Binder design against an Actinomycetes acyl dehydratase

The target is an acyl dehydratase from Actinomycetes.

Target sequence: MTLDTQTYAVTRADLVAYAEASGDHNPIHQDEDVARSVGLPGVIAHGMYTMALAARAVATWFPGAEVVSLGCKFTSPVVVPAEGAVDVVVAGEVKSSEDGLTTVALTVTSAGQKVLGMPKAVVRADG

Starting binder: DDWLKKLEIERISPSIYRLFVRVNAAYRKRVLMLLILLIDRILQELAGNYWSKPGLEVEVDIEKIDDENWKVILRIKTEEQIEKEQ

This is the structural model for those sequences.
């Protein structure tokens, strides 16, 4: 079962707010010169911010359900431009639904590239 | 942190952490997102810049015990790379 694709616009201001909320102040998420100095193409979103967007998509698809597992590999960064936004696109497919547990295979892309490897969520359908 | 009443972190192995999180029940519908924020902080302490580590894999298992009490198992799959950097 294919789920309705969710699209989230991400700005530099969003990353500043996320850094404040999470306490993850690594300068690669705000300072372009620092990001490039370590081999990145520019300022990038926090990997866990991208996971948070995937979790938001899951909550949209399964309102009231409990997320019991989230997992992924961090494969390619989400590059966030100095002005405006970049989209993060979250697609999902239900792979199984047994004993009140639903496994969702996710596809998370930005600028036409997968940014998480084999992202997956498992939700407990509301009993 | 008004949402977080208590946090206990136990390192089970170099790659596995168990968290016991007690939250204000008023935040029970937001706990998943709040846990993601907490996990990001833990990953920064353990791995530093995890974007310099190809293929860092994270798996988060979450058990709601009740509206206030949550257990989390955090698995980080590049153990040997993390240990070499410490």
């Amino acid at each position: 079962m294919t789920l309705d694709t969710q699209t989230y616009a991400v700005t530099r201001a969003d990353l500043v707010a996320y850094a404040e909320a999470s306490g993850d102040h690594n300068p690669i998420h705000q300072d372009e010169d620092v990001a490039r100095s370590v081999g990145l193409p520019g300022v990038i979103a926090h990997g866990m911010y991208t996971m948070a967007l995937a979790a938001r998509a899951v909550a949209t698809w399964f309102p009231g359900a409990e997320v019991v597992s989230l997992g992924c590999k961090f494969t390619s960064p989400v590059v966030v431009p100095a002005e405006g936004a970049v989209d993060v696109v979250v697609a999902g497919e239900v792979k199984s639904s047994e004993d009140g547990l639903t496994t969702v295979a996710l596809t998370v892309t930005s600028a036409g590239q997968k940014v998480l490897g084999m992202p997956k969520a498992v939700v407990r359908a509301d009993g | 942190d008004d949402w977080l009443k208590k946090l206990e972190i136990e390192r089970i192995s170099p790659s596995i952490y168990r968290l016991f999180v007690r939250v204000n029940a008023a935040y029970r519908k937001r706990v998943l997102m709040l846990l993601i924020l907490l996990i990001d902080r833990i990953l920064q302490e353990l791995a530093g810049n995890y974007w310099s580590k190809p293929g860092l894999e994270v798996e988060v298992d979450i058990e709601k015990i009740d509206d206030e009490n949550w257990k989390v198992i955090l698995r980080i799959k590049t153990e040997e790379q993390i240990e070499k950097e410490q």

All structures and outcomes here are computed, not measured, with each effect drawn from comparing predicted interfaces.

1. Does predicted binding survive Phe20→Leu + Gln44→Lys + Tyr50→Trp + Trp51→Glu intact? Binder Phe20 makes no lasting target contact, Gln44 hydrogen-bonds to target Asp24, and the loop's Tyr50 and Trp51 lie against target Gly47 and Phe74. Predicted binding improves, making this the parent, the design that further mutations build on. Lys44 meets target Asp24 and Asn26, Trp50 retains target Phe74, and Glu51 hydrogen-bonds to target His29 and the Gly47 backbone. These polar partners may suit the new residues, though no mutation is tested alone.

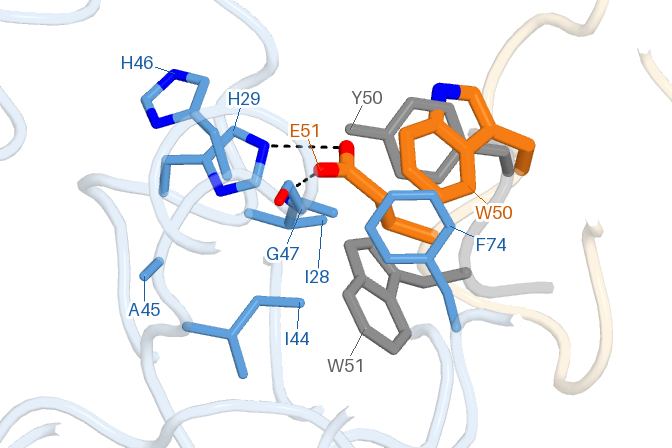
Trp51→Glu and Tyr50→Trp near target His29, Gly47 and Phe74, with old side chains gray, new ones orange and target residues blue. Dashes in these pictures mark polar contacts in a single prediction; a bond that most other predictions lack is treated as absent in the text.

2. Is Leu32→Tyr + Asp40→Val + Glu51→Phe + Asp61→Ile predicted to make this a weaker binder? Leu32 touches target Ala55 and Val67, while Asp40, Glu51 and Asp61 hydrogen-bond to target Tyr18, His29 and Ser69, respectively. The prediction is far weaker, so the parent stays. The binder shifts, and Phe51 rests on target Ile44 and Phe74. The new nonpolar side chains cannot make those hydrogen bonds, a plausible cost.

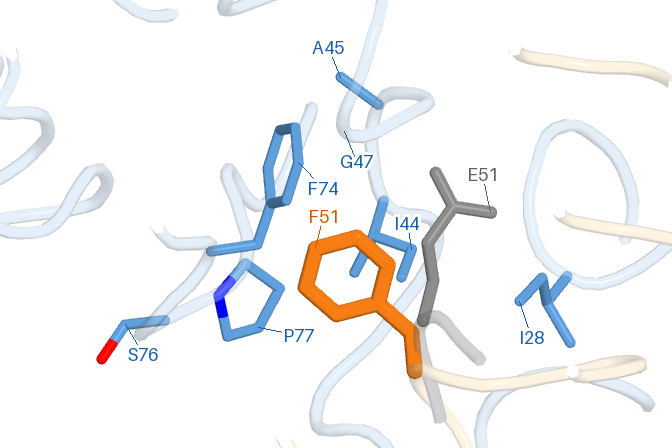
Glu51→Phe near target Ile44, Gly47, Phe74 and Pro77.

3. In the model, does Ser52→Ala + Asp66→Ser + Glu83→Lys tighten or loosen the complex? Of these binder residues, only Ser52 steadily touches the target, at Val38. The modelled complex is essentially unchanged, and the parent is kept. Ala52 still reaches target Val38, suggesting that this contact needs no hydroxyl.

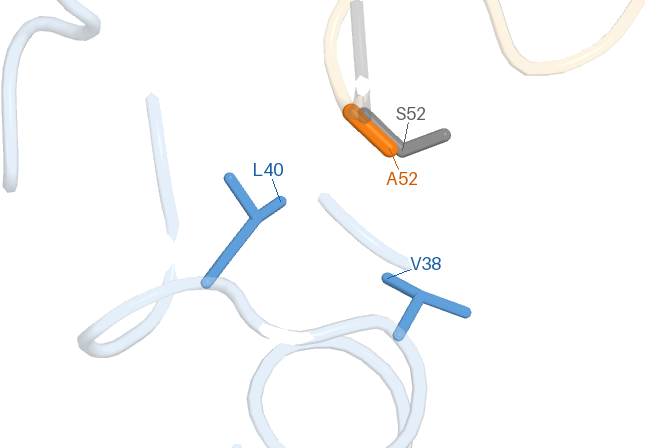
Ser52→Ala beside target Val38 and Leu40.

4. Does computed binding withstand Leu37→Ala + Glu51→Pro + Val60→Ala + Lys64→Glu? Helix residue Leu37 covers target Tyr18, Ala21 and Ser22, and Glu51 bonds to target His29. On the binder's strand, Val60 pairs with the target Leu70 backbone and Lys64 touches target Glu66. Computed binding weakens, and the mutations are dropped. Ala37 reaches only target Ser22, Pro51 loses contact, and Glu64 faces target Glu66. Lost packing and charge repulsion probably both contribute.

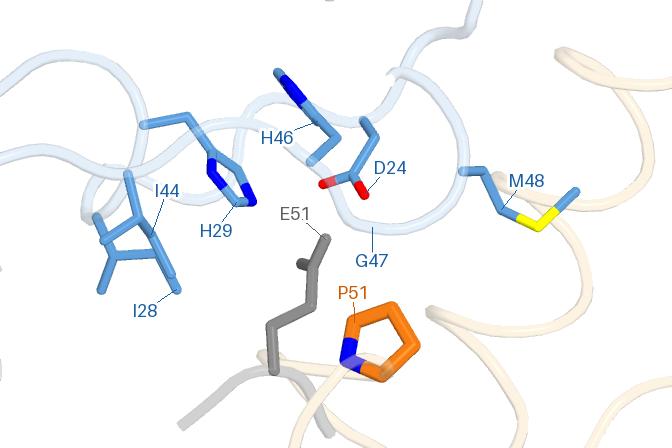
Glu51→Pro near target His29, His46 and Gly47.

5. Should Asp40→Tyr + Glu57→Tyr + Lys64→Tyr give a weaker binder? Asp40 sits against target Tyr18 and Met48, Glu57 grazes target Cys72 and Lys73, and Lys64 meets target Glu66. The model gives a much weaker one, which is discarded. Tyr57 and Tyr64 both find contacts, but Tyr40 leaves target Tyr18 and Met48 for Gly23 and Asp24. Its ring may be too large for the aspartate's place.

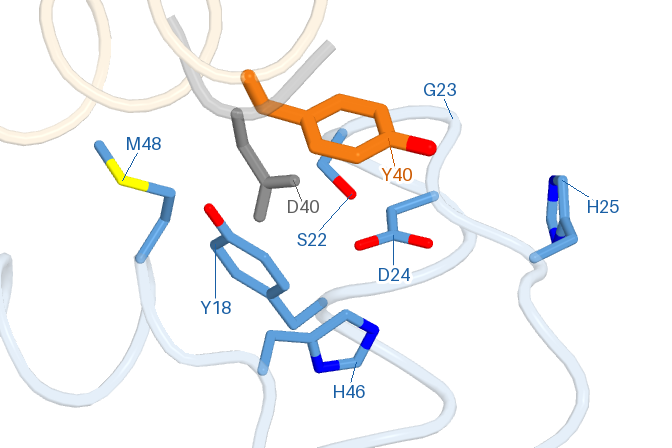
Asp40→Tyr among target Tyr18, Gly23, Asp24 and Met48.

6. Does Leu37→Pro + Lys44→Gln + Trp50→Tyr + Glu51→Trp tighten or loosen the modelled complex? Leu37 lies on target Tyr18, Lys44 on target Asp24, Trp50 on target Phe74, and Glu51 by target His29. The modelled complex loosens, so the parent stands. Pro37 keeps only target Ser22 and may distort the helix. The other mutations restore starting residues, so undoing step 1's gain could also matter.

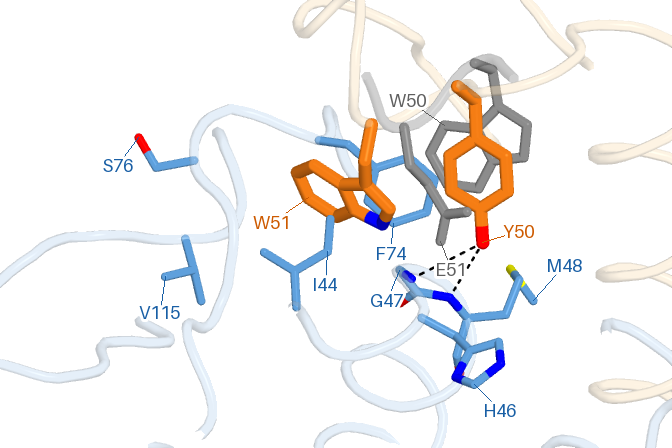
Glu51→Trp and Trp50→Tyr near target Ile44, Gly47 and Phe74.

7. Is binding expected to survive Leu37→Phe + Asp40→Pro + Arg41→Tyr + Glu51→Arg? Leu37 and Asp40 share target Tyr18, Arg41 brushes target Ser22, and Glu51 bonds to target His29. Predicted binding falls sharply, and the variant is set aside. Phe37 holds target Tyr18 and Tyr41 rests on target Ser22, but Pro40 loses the hydrogen bond and Arg51 finds no steady partner. Proline probably also strains the helix.

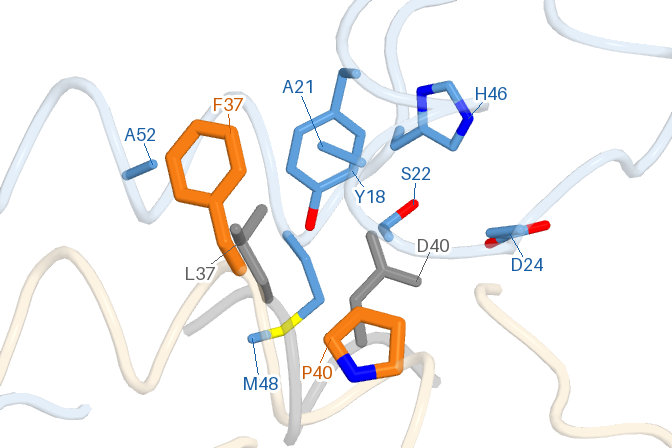
Asp40→Pro and Leu37→Phe near target Tyr18, Ser22 and Met48.

8. Does Asp40→Arg + Arg41→Ser + Glu79→Trp weaken the binder in the prediction? Asp40 bonds to target Tyr18 but lies near the like-charged target Asp24. Arg41 skims target Ser22, and Glu79 forms a salt bridge with target Lys73. The binder is predicted to be weaker and is not kept. Arg40 gains a salt bridge to target Asp24 but loses Tyr18, while Ser41 and Trp79 make no steady contact. The new charge pair apparently cannot offset the losses.

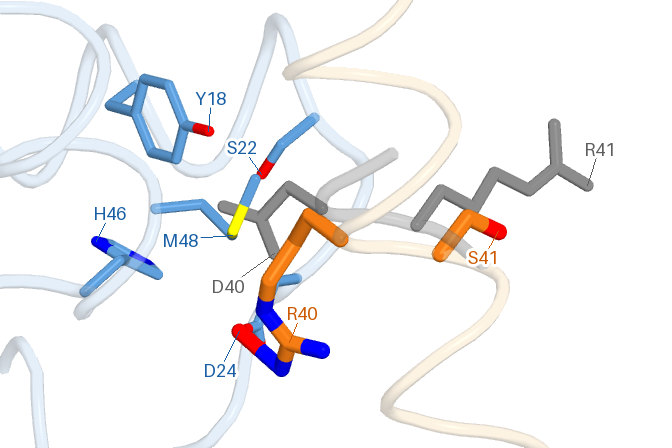
Asp40→Arg and Arg41→Ser near target Tyr18, Ser22 and Asp24.

9. Is the computed complex tighter or looser with Arg41→Lys + Lys44→Arg + Lys64→Asp? Arg41 grazes target Ser22, Lys44 touches target Asp24 and Asn26, and Lys64 touches target Glu66. It is computed to be looser, leaving the parent in place. Lys41 makes no steady contact, and Arg44 trades target Asn26 for the Ser22 backbone. Asp64 pairs with target Arg124 but, like Glu64 earlier, may be repelled by target Glu66.

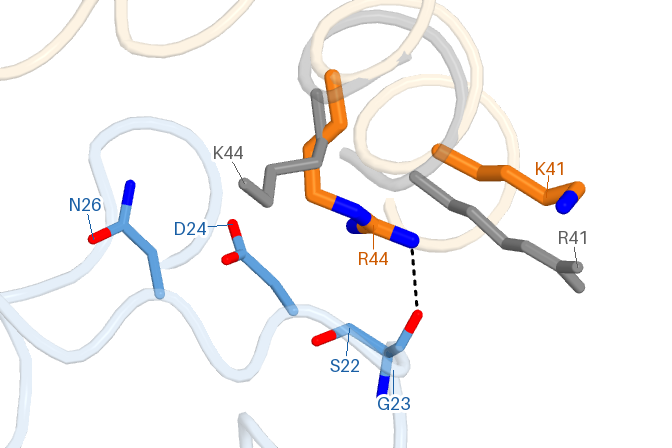
Lys44→Arg and Arg41→Lys near target Ser22, Asp24 and Asn26.

10. Does modelled binding hold up under Arg41→Gly + Glu51→Lys + Glu57→Arg + Glu79→Lys? Arg41 and Glu57 only graze the target, Glu51 bonds to target His29, and Glu79 pairs with target Lys73. Modelled binding stays about level, and the parent remains. The binder shifts, Lys51 meets target Ile44, and the other new residues lack steady partners. Neither Glu51 nor Glu79 seems essential, though new contacts, such as binder Val60 on target Met51, may compensate.

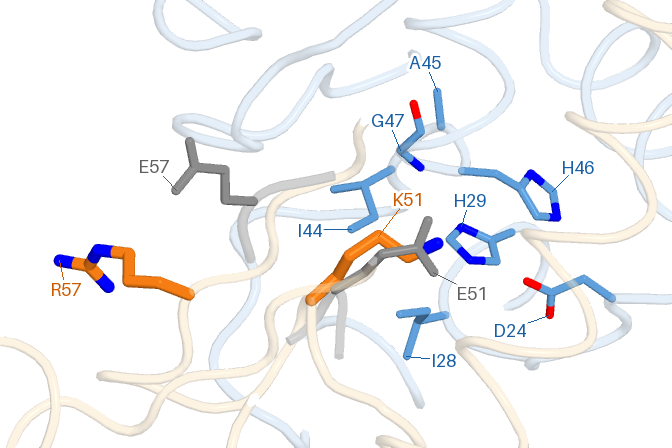
Glu51→Lys and Glu57→Arg, with target Asp24, His29 and Ile44 drawn.

11. Would Leu32→Val + Leu37→Phe + Glu51→Lys + Val58→Met lower predicted affinity? Leu32 contacts target Ala55 and Val67, Leu37 target Tyr18, Glu51 target His29, and Val58 target Phe74. Predicted affinity is about the same, so the parent is retained. In a shifted pose, Lys51 makes little contact, but Val32, Phe37 and Met58 keep target Val67, Tyr18 and Phe74, respectively. Preserving that hydrophobic packing may be enough.

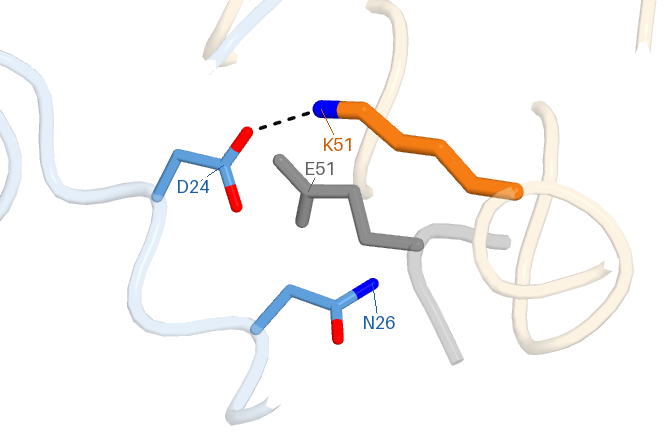
Glu51→Lys near target Asp24 and Asn26, with the old binder laid onto the new pose.

12. In the model, does Met33→Ile + Ile36→Val + Leu56→Arg + Asp61→Phe tighten or loosen the complex? Met33 and Ile36 cover target Met48, Ala52, Ala55 and Arg56 between them. Leu56 pairs with the target Phe74 backbone, and Asp61 bonds to target Ser69. The modelled complex loosens, and the set is dropped. Arg56 on the binder keeps the backbone pairing, but Phe61 only rests against target Ser69. Ile33 loses target Ala52 and Val36 loses target Met48, suggesting that shorter side chains underfill this patch.

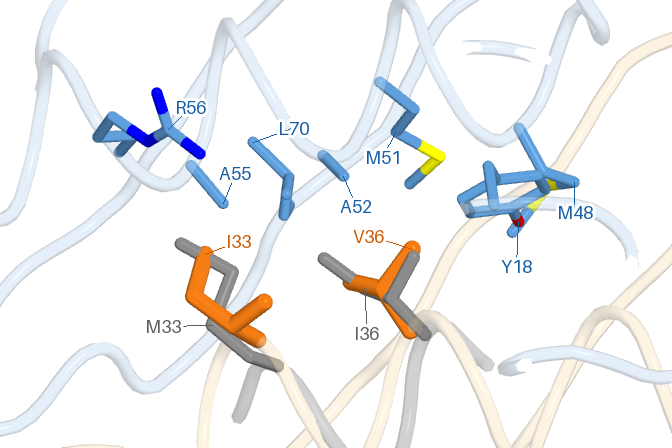
Ile36→Val and Met33→Ile against target Met48, Ala52, Ala55 and Arg56.

13. Does predicted binding come through Ile39→Phe + Asp40→His + Glu51→Tyr intact? Ile39 lies on target Met48, while Asp40 and Glu51 bond to target Tyr18 and His29. Predicted binding declines, so the parent stays. His40 hydrogen-bonds to target Tyr18 and Asp24, yet Tyr51 loses contact, Phe39 scarcely reaches target Met48, and binder Ile36 leaves it. Bulky rings may unseat the helix even when the Tyr18 bond survives.

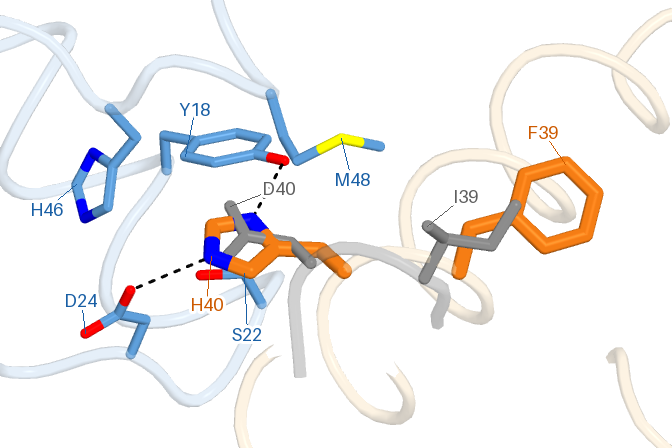
Asp40→His and Ile39→Phe near target Tyr18, Asp24 and Met48.

14. Is Tyr17→Thr + Ala25→Pro + Arg30→Ser expected to make a weaker binder? These binder residues, in a strand, a loop and the helix, have no steady target contact. The binder is predicted to be stronger and becomes the parent. The new residues make no steady contact either, but binder Arg41 settles on target Ser22, Ser52 reaches target Leu40, and Val58 replaces Leu56 in pairing with the target Phe74 backbone. The effect is presumably indirect, and the contacts do not reveal its cause.

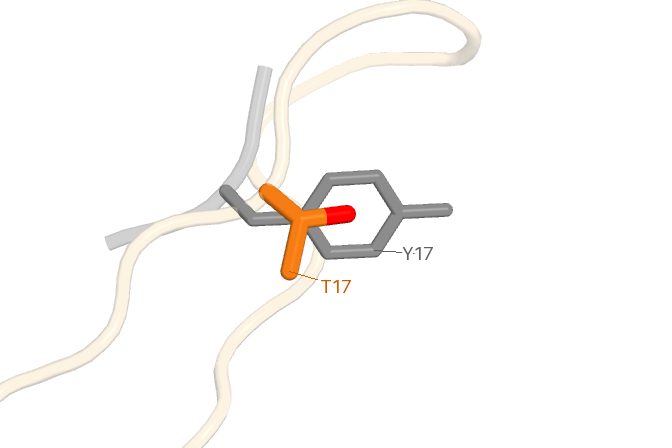
Tyr17→Thr, with the old binder laid onto the new pose and no target residue close enough to draw.

15. Does Leu37→Phe + Asp40→Leu + Ser52→Asn tighten or loosen the predicted complex? Leu37 and Asp40 meet target Tyr18 and Ser22, and Ser52 touches target Val38 and Leu40. The predicted complex loosens, so the step 14 parent stays. Phe37 keeps its neighbours, and Asn52 leaves target Leu40 but bonds to target Asn26. Binder Leu40 packs like the aspartate without bonding to target Tyr18, a likely cost given that Phe37 is tolerated in step 11.

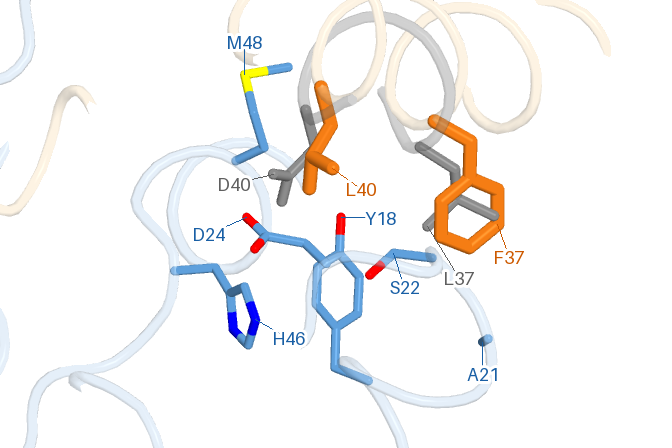
Asp40→Leu and Leu37→Phe near target Tyr18, Ala21, Ser22 and Met48.

16. Does computed binding survive Leu32→Met + Lys44→Arg + Glu59→Val? Leu32 touches target Val67, Lys44 now forms a salt bridge with target Asp24, and Glu59 lies against target Lys73. Computed binding weakens, and the mutations are dropped. Met32 adds contacts and Arg44 keeps the bridge, but Val59 moves to target Gly71. The binder shifts and its Met33 leaves target Ala55 and Arg56, which may outweigh the gains.

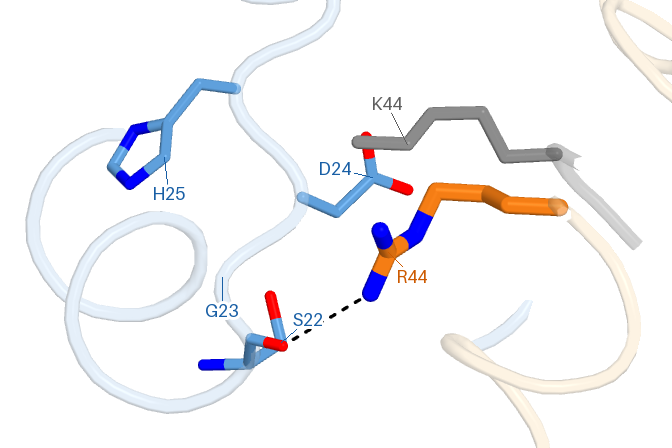
Lys44→Arg near target Ser22 and Asp24.

17. Does the model make Ile36→Leu + Ile39→Tyr + Ile62→Gln a weaker binder? Ile36 and Ile39 flank target Met48, and Ile62 pairs with the target Leu70 backbone. It is predicted to be weaker and is not kept. Leu36 and Tyr39 still touch target Met48, but the pose shifts, Gln62 pairs with target Val68, and binder Met33 loses target Ala52. Altered shapes may seat the helix less well.

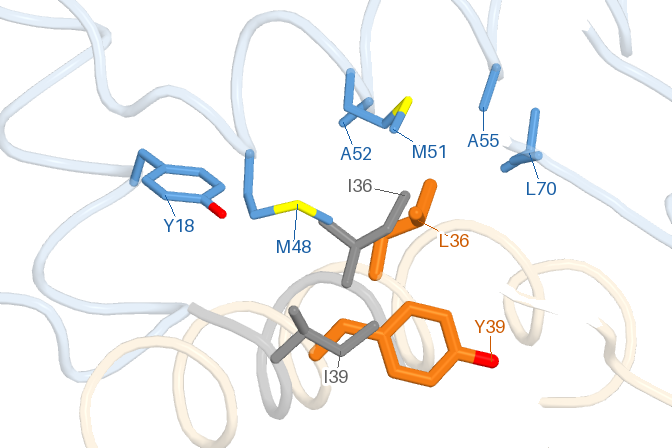
Ile36→Leu and Ile39→Tyr near target Met48 and Ala52.

The best design comes from step 14 and carries Tyr17→Thr + Phe20→Leu + Ala25→Pro + Arg30→Ser + Gln44→Lys + Tyr50→Trp + Trp51→Glu. Its interface is modelled with confidence, and it is predicted to bind better than the start.

Final binder: DDWLKKLEIERISPSITRLLVRVNPAYRKSVLMLLILLIDRILKELAGNWESKPGLEVEVDIEKIDDENWKVILRIKTEEQIEKEQ

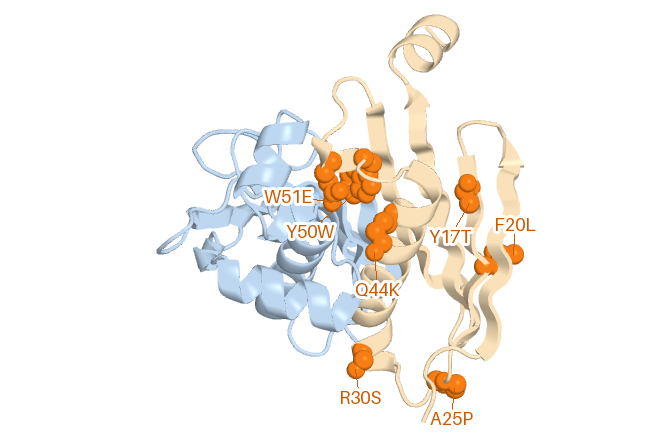
The final complex, with the target pale blue, the binder pale orange and side chains that differ from the start as orange spheres.

Because mutations come in groups, preferences at single positions remain inferences. The predictions favor a hydrophobic binder helix face, with Met33, Ile36, Ile39 and Leu43 covering the target patch around Met48 and Ala52, and Leu37 on target Tyr18. They favor a small hydrogen-bonding Asp40 beside target Tyr18, since every variant replacing it fares worse, and Lys44 opposite target Asp24.

In the binder's loop, they favor Trp50 against target Phe74, while position 51 accepts glutamate or lysine. The binder's strand should pair its backbone with target Val68 through Phe74, offering hydrophobic side chains at 58 and 60 and Lys64 near target Glu66. The predictions argue against proline within the contact helix, shorter side chains on its hydrophobic core, rings at binder positions 39 and 40, and an acid at binder position 64.